Client: A phenylalanine sits in a loop of my target, an Immunity 51 family protein from Flammeovirgaceae. How does my nanobody meet it?

Target: MKTSKDLNIPENLQEIISKEEYWEDDQFFPLNISITYGYDGDKSYTSYQISFEPEDAFEEINNIIRELKGEVSGYEWEVLIRKYLELKDPKLEEYTNGDSEWETCVLWITSEDFFRKLLDHTIEVTINHALAYKLLS

Starting nanobody: EVQLVESGGGLVQTGDSLRLSCAASGSILGNVIAAWFRQAPGKQRELVARVNKDGRTKYADFAKVRFTISRDTAKQTVYLQMSSLRPEDTAVYYCAVADTYQGYWGQGTQVTVSS

Here is the predicted structure of the unmutated complex.
């Protein structure tokens, strides 16, 4: 099973982003990783993003969400992941930003070290059905 | 353990059709999504098409009209039918499958489209 230790961010990241606007890593399919630069006024930062479309994968978790919440969406998946983070790593939850839509769950963070933790936690949520049930009950 | 083997690539001319196949060597049943990705020289790997377990499909914009993904669950095989091929379709094409626990990738098959 892959973990954040399998994520190898290229040394020429800046070159790739300036040319392609993003660096993406699909090895965690169906999770997608995307890295780009963001701006807050004049200040730049690196944005590390996880995204996925719930309808494409994780149907056992989707069934739990549907049973307990009535519907599945990117928004509901973000809620589930944030509940997990609040329990396991509240500081990480504080730094985690959301950009989810109905069809897509999107979480991002500006620290590589925190992002690697977010990736590992997100993977755990996608496979731990009993925990998902507890968190949403 | 699961292995995916792509086949059907090769050298073709602009306008030709080609069908790629991806055969699974193990039993990959249950909640599986299947996809084709491609990586052109000097570019990042990109999604071409995917099909979920319910049969719903999604295509990249460049593929929507010309390519068709399909799955034969009895044969545990995923296909990519490509038509009206162009030189910009030249790439290594990869099959991917994801179950509840992890994703699996093939080694890729080269497609080269000449003018």
């Amino acid at each position: 099973m892959k973990t954040s230790k399998d994520l190898n961010i290229p040394e020429n990241l800046q070159e790739i982003i300036s040319k392609e606007e993003y660096w993406e890593d699909d090895q965690f399919f169906p999770l997608n990783i995307s890295i780009t630069y963001g701006y807050d006024g004049d200040k730049s930062y690196t944005s590390y993003q996880i995204s996925f479309e719930p309808e494409d994968a994780f149907e056992e978790i989707n069934n739990i969400i549907r049973e307990l919440k009535g519907e599945v969406s990117g928004y509901e998946w973000e809620v589930l992941i944030r509940k997990y983070l609040e329990l396991k790593d509240p500081k990480l939850e504080e730094y985690t930003n959301g950009d989810s839509e109905w069809e897509t769950c999107v979480l991002w963070i500006t620290s590589e070290d925190f992002f690697r933790k977010l990736l590992d936690h997100t993977i755990e949520v996608t496979i731990n059905h009993a925990l998902a049930y507890k968190l949403l009950s | 353990e699961v292995q995916l083997v792509e086949s059907g690539g090769g050298l073709v001319q602009t306008g030709d059709s080609l069908r790629l196949s991806c055969a699974a060597s193990g039993s990959i049943l249950g909640n599986v999504i299947a996809a084709w990705f491609r990586q052109a020289p000097g570019k990042q790997r990109e999604l071409v098409a995917r099909v979920n377990k319910d049969g719903r499909t999604k295509y990249a914009d460049f593929a929507k009209v010309r390519f068709t993904i399909s799955r034969d669950t009895a044969k545990q095989t995923v296909y990519l039918q490509m038509s009206s091929l162009r030189p910009e379709d030249t790439a290594v094409y990869y099959c991917a499958v994801a179950d509840t626990y992890q994703g699996y990738w093939g080694q890729g098959t080269q497609v080269t489209v000449s003018s």

Consultant: That is target F29, numbering each chain sequentially rather than by an antibody scheme. Binder I33, A35, F37, A96 and A98 gather around it, while basic CDR2 residues pair with target E53, E55 and D56. All structures and binding changes here are predictions, not measurements.

Client: Is N52->Y in CDR2 a favourable mutation for binding?

Consultant: No, it is predicted to be unfavourable, so the start remains the current lead. Asparagine hydrogen-bonds to the backbone of target E55, whereas tyrosine bonds to E53 and rests against D56. Binder R50 loses its salt bridge to D56, so the ring may disturb its neighbours.

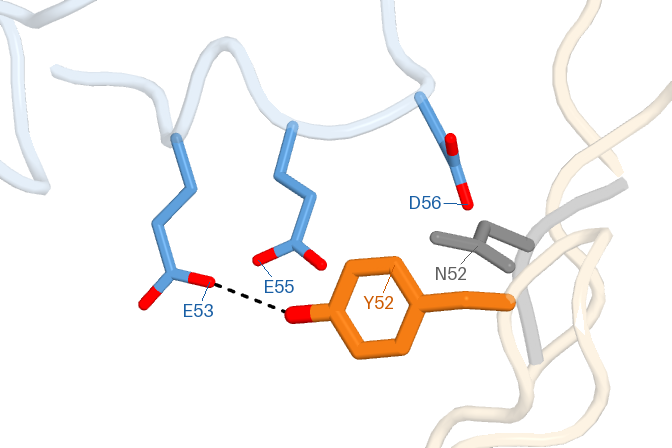
N52->Y near target E53, E55 and D56, with the old side chain gray, the new one orange and target residues blue. Dashes in these pictures mark polar contacts in a single prediction; a bond that most other predictions lack is treated as absent in the text.

Client: What does I33->F in CDR1 do to affinity?

Consultant: It lowers predicted affinity. Phenylalanine keeps isoleucine's contacts with target F29 and D56 and adds P30, while binder K58 stops leaning on target E53. The contacts alone don't explain the decline.

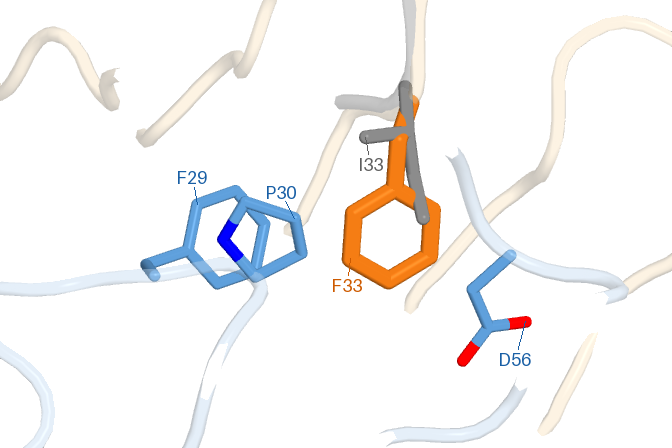
I33->F beside target F29, P30 and D56.

Client: Is Y101->E in CDR3 likely to make the binder stickier?

Consultant: No, predicted binding is about unchanged, and tyrosine stays. It lies against target I127, while glutamate only grazes M1 and I127. The ring seems to contribute little in this design.

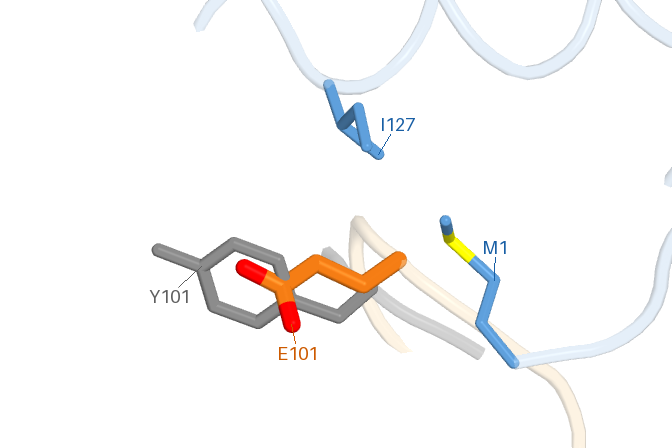
Y101->E with target M1 and I127.

Client: Does I33->H make this a better binder?

Consultant: No, it is predicted to be far worse. Isoleucine fits against target F29 and D56, but the histidine design has no reliable placement, so its contacts are unknown. A polar ring may be a poor neighbour for F29.

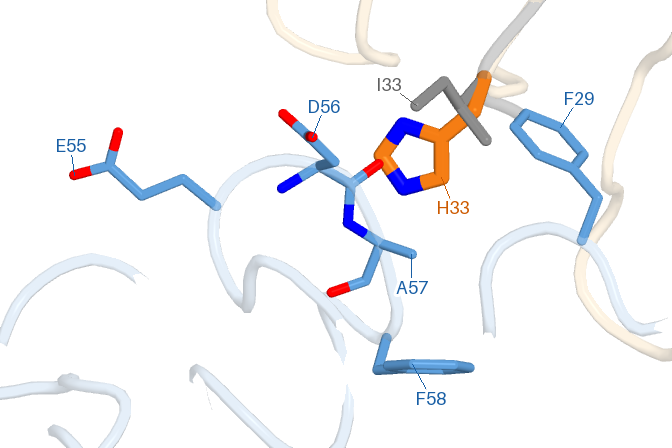
I33->H laid onto the earlier design's pose, near target F29, E55, D56, A57 and F58.

Client: Does I33->L make it stickier?

Consultant: Yes, it is predicted to be stickier, and this design becomes the current lead. Leucine touches target F29 and D56 just as isoleucine does. Moving the branch outward may improve the fit, though the unchanged partners give no explanation.

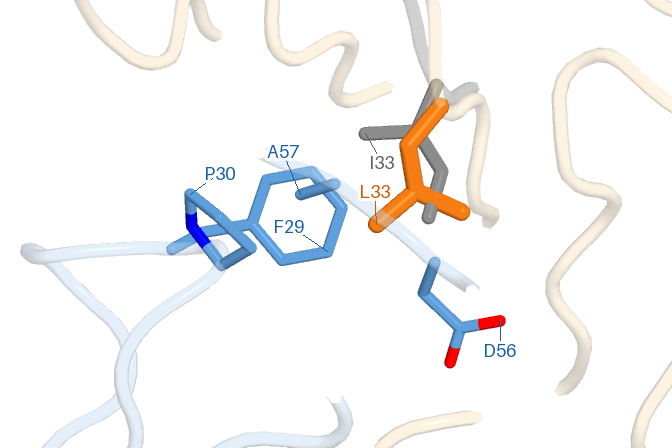
I33->L among target F29, P30, D56 and A57.

Client: Is N52->R/T100->G a favourable change?

Consultant: Yes, the prediction is favourable, and both mutations join L33 in the current lead. Arginine trades the backbone hydrogen bond to target E55 for salt bridges with E53 and D56, lying along this acidic patch. In CDR3, glycine gives up threonine's contact with target E60, and binder Y101 newly reaches target M1 and I123. Glycine may let the loop settle differently, but neither mutation can take sole credit.

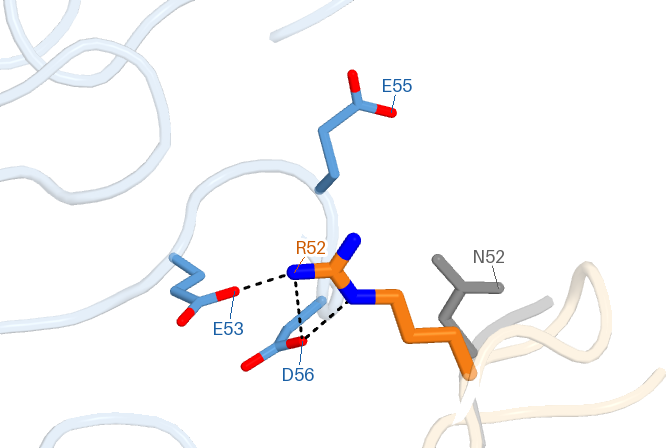
N52->R with target E53, E55 and D56.

Client: What does R56->K/Q102->P do to affinity?

Consultant: It raises predicted affinity greatly, and the current lead takes both. In CDR2, lysine loses arginine's salt bridge to target E55 and finds no lasting partner. In CDR3, glutamine only brushes target F29, whereas proline sits against M1, and binder G103 gains a backbone-to-backbone hydrogen bond with F29. Proline plausibly stiffens the loop in a useful shape, although the pair leaves that unproven.

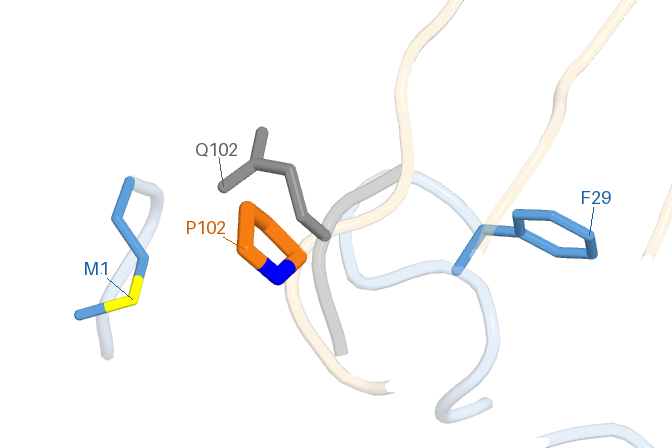
Q102->P beside target M1 and F29.

Client: Is A96->Y/A98->L in CDR3 likely to make it stickier?

Consultant: No, it is expected to be far less sticky. Both alanines touch target F29. Tyrosine keeps that contact and bonds to its backbone, but leucine meets target P30 and A57 without F29. Binder A35 also loses F29, and binder Y101 shifts away from target M1 and K2. The larger side chains probably crowd the space around the phenylalanine.

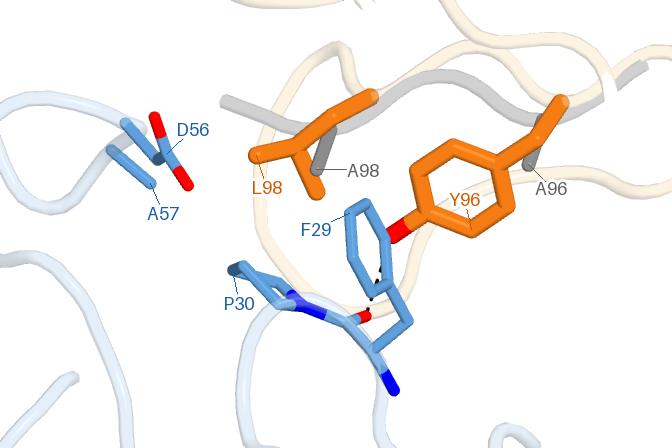
A96->Y/A98->L near target F29, P30, D56 and A57.

Client: Does G100->W/Y101->E make a better binder?

Consultant: No, a far worse one, by prediction. In the current lead, Y101 nestles among target M1, F28, L31, I123 and I127 and hydrogen-bonds to the K2 backbone. Glutamate merely skims M1 and I127, and tryptophan, like glycine, makes only glancing contact. Y101->E alone is neutral in the starting design, so either the ring matters more in its new surroundings, or tryptophan distorts the loop, or both.

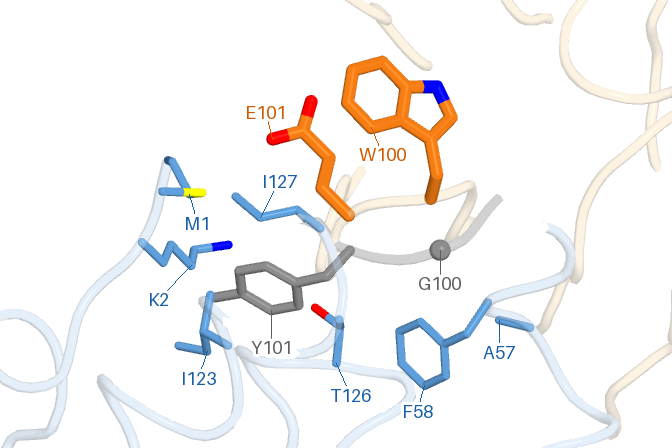
G100->W/Y101->E with target M1, K2, I123, T126 and I127.

Client: Does L33->S make it stickier?

Consultant: No, it is modelled as less sticky. Serine stays against target D56 and bonds to its backbone, but loses leucine's contact with F29. Binder R52 also loses its salt bridge to D56. The new hydrogen bond apparently cannot repay those losses.

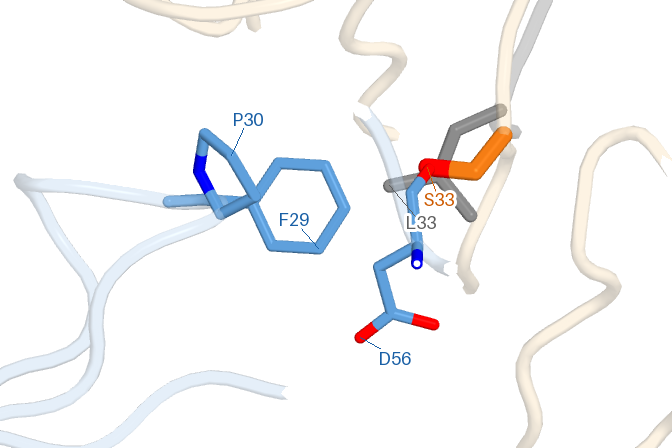
L33->S beside target F29, P30 and D56.

Client: Is R52->L favourable for binding?

Consultant: It is predicted to be neutral, so the current lead keeps arginine. Leucine still lies against target E55 and D56, without the salt bridges to E53 and D56. Binder K56 now pairs with target E55, while binder D54 brings a like charge near it. Packing may matter more than charge at position 52, or the lysine may compensate.

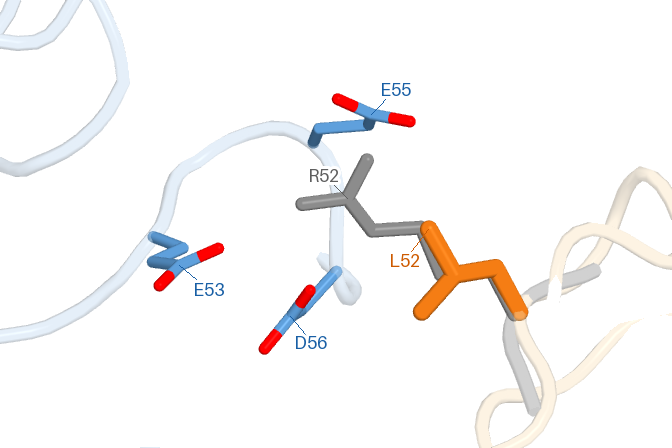
R52->L near target E53, E55 and D56.

Client: What does Y101->L/G103->D do to affinity?

Consultant: It sharply lowers computed affinity. Of tyrosine's target partners, leucine retains only I123. Aspartate forms a salt bridge with target K2 and touches F29, but glycine's backbone hydrogen bond to F29 disappears. Either loss in CDR3 could outweigh the new charge pair.

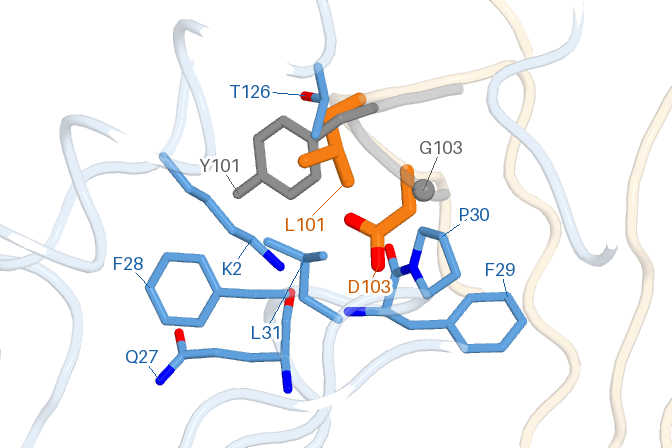
Y101->L/G103->D with target K2, F28, F29, P30 and L31.

Client: Is V97->I in CDR3 likely to make it stickier?

Consultant: No, expected binding is much the same, and valine stays. Both side chains hardly reach target F29, so the extra carbon probably has little to work with.

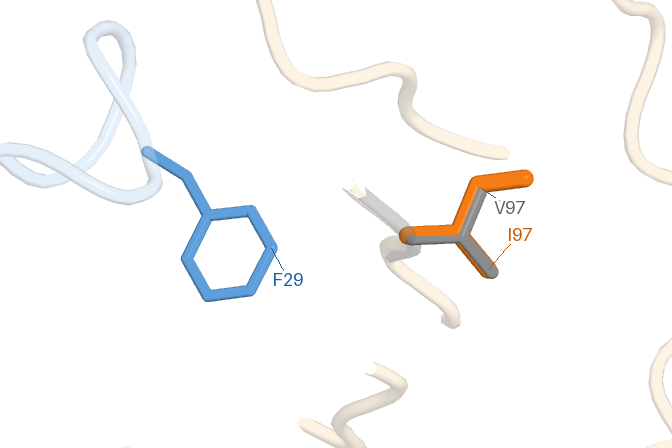
V97->I beside target F29.

Client: Does A98->V/P102->S make a better binder?

Consultant: No, the prediction is for a worse one. Valine preserves alanine's contacts with target F29 and P30, but serine loses proline's hold on M1. Binder G103 loses its backbone bond to F29, binder W105 loses its contact there, and binder Y101 leaves target F28. A looser loop or crowding by valine could each account for this.

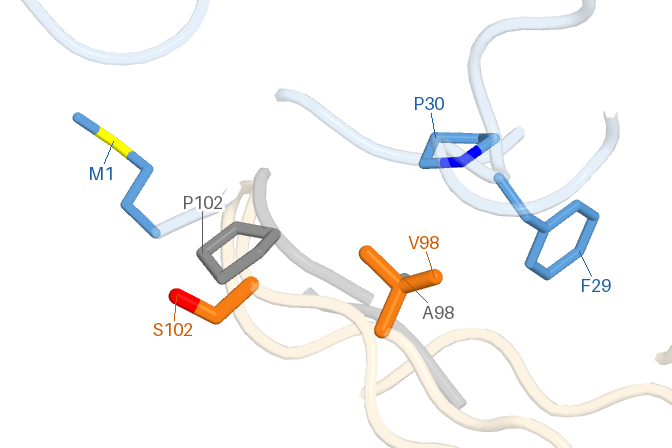
A98->V/P102->S near target M1, F29 and P30.

Client: Does R52->N/Y101->V make it stickier?

Consultant: No, it is predicted to be less sticky. Asparagine exchanges arginine's salt bridges for the original backbone bond to target E55. Valine still finds nonpolar company in target F28, P30, L31, F58 and I123, but lacks tyrosine's contacts with M1, K2 and I127. The cost cannot be assigned to one mutation.

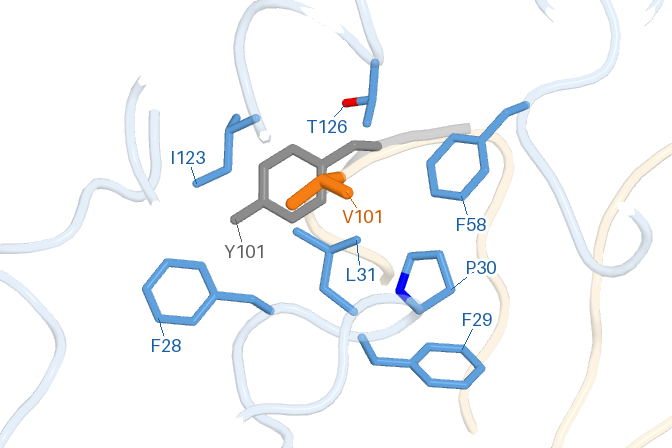
Y101->V among target F28, P30, L31, F58 and I123.

Client: Which design comes out best overall?

Consultant: The one carrying I33->L/N52->R/R56->K/T100->G/Q102->P. It is predicted to bind far better than the start, with a confidently modelled interface.

Its sequence: EVQLVESGGGLVQTGDSLRLSCAASGSILGNVLAAWFRQAPGKQRELVARVRKDGKTKYADFAKVRFTISRDTAKQTVYLQMSSLRPEDTAVYYCAVADGYPGYWGQGTQVTVSS

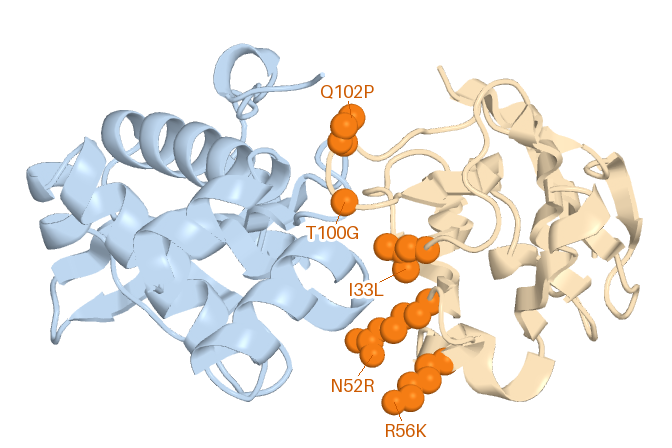
The whole final complex, with the target pale blue, the binder pale orange and side chains that differ from the start as orange spheres.

Client: What does this target want from a binder?

Consultant: The predictions favour a close nonpolar fit around target F29, built from binder L33, A35, F37, A96, A98 and W105. At position 33, leucine does best, while phenylalanine, serine and especially histidine fare poorly. Alanine is the safer choice at 96 and 98, though larger residues appear there only in paired mutations.

In CDR3, they favour G100, Y101, P102 and G103 together, with tyrosine spanning the target's hydrophobic patch, proline against target M1, and the G103 backbone bonded to F29. Around this core, binder R45 pairs with target D26, and binder R50, R52, K53 and K58 meet the acidic stretch from target E53 to E59. Position 52 accepts leucine about as well as arginine, but tyrosine is disfavoured in the starting design.

Above all, the predictions argue against crowding target F29 or trading away those CDR3 contacts, even when the replacement brings a new hydrogen bond or salt bridge.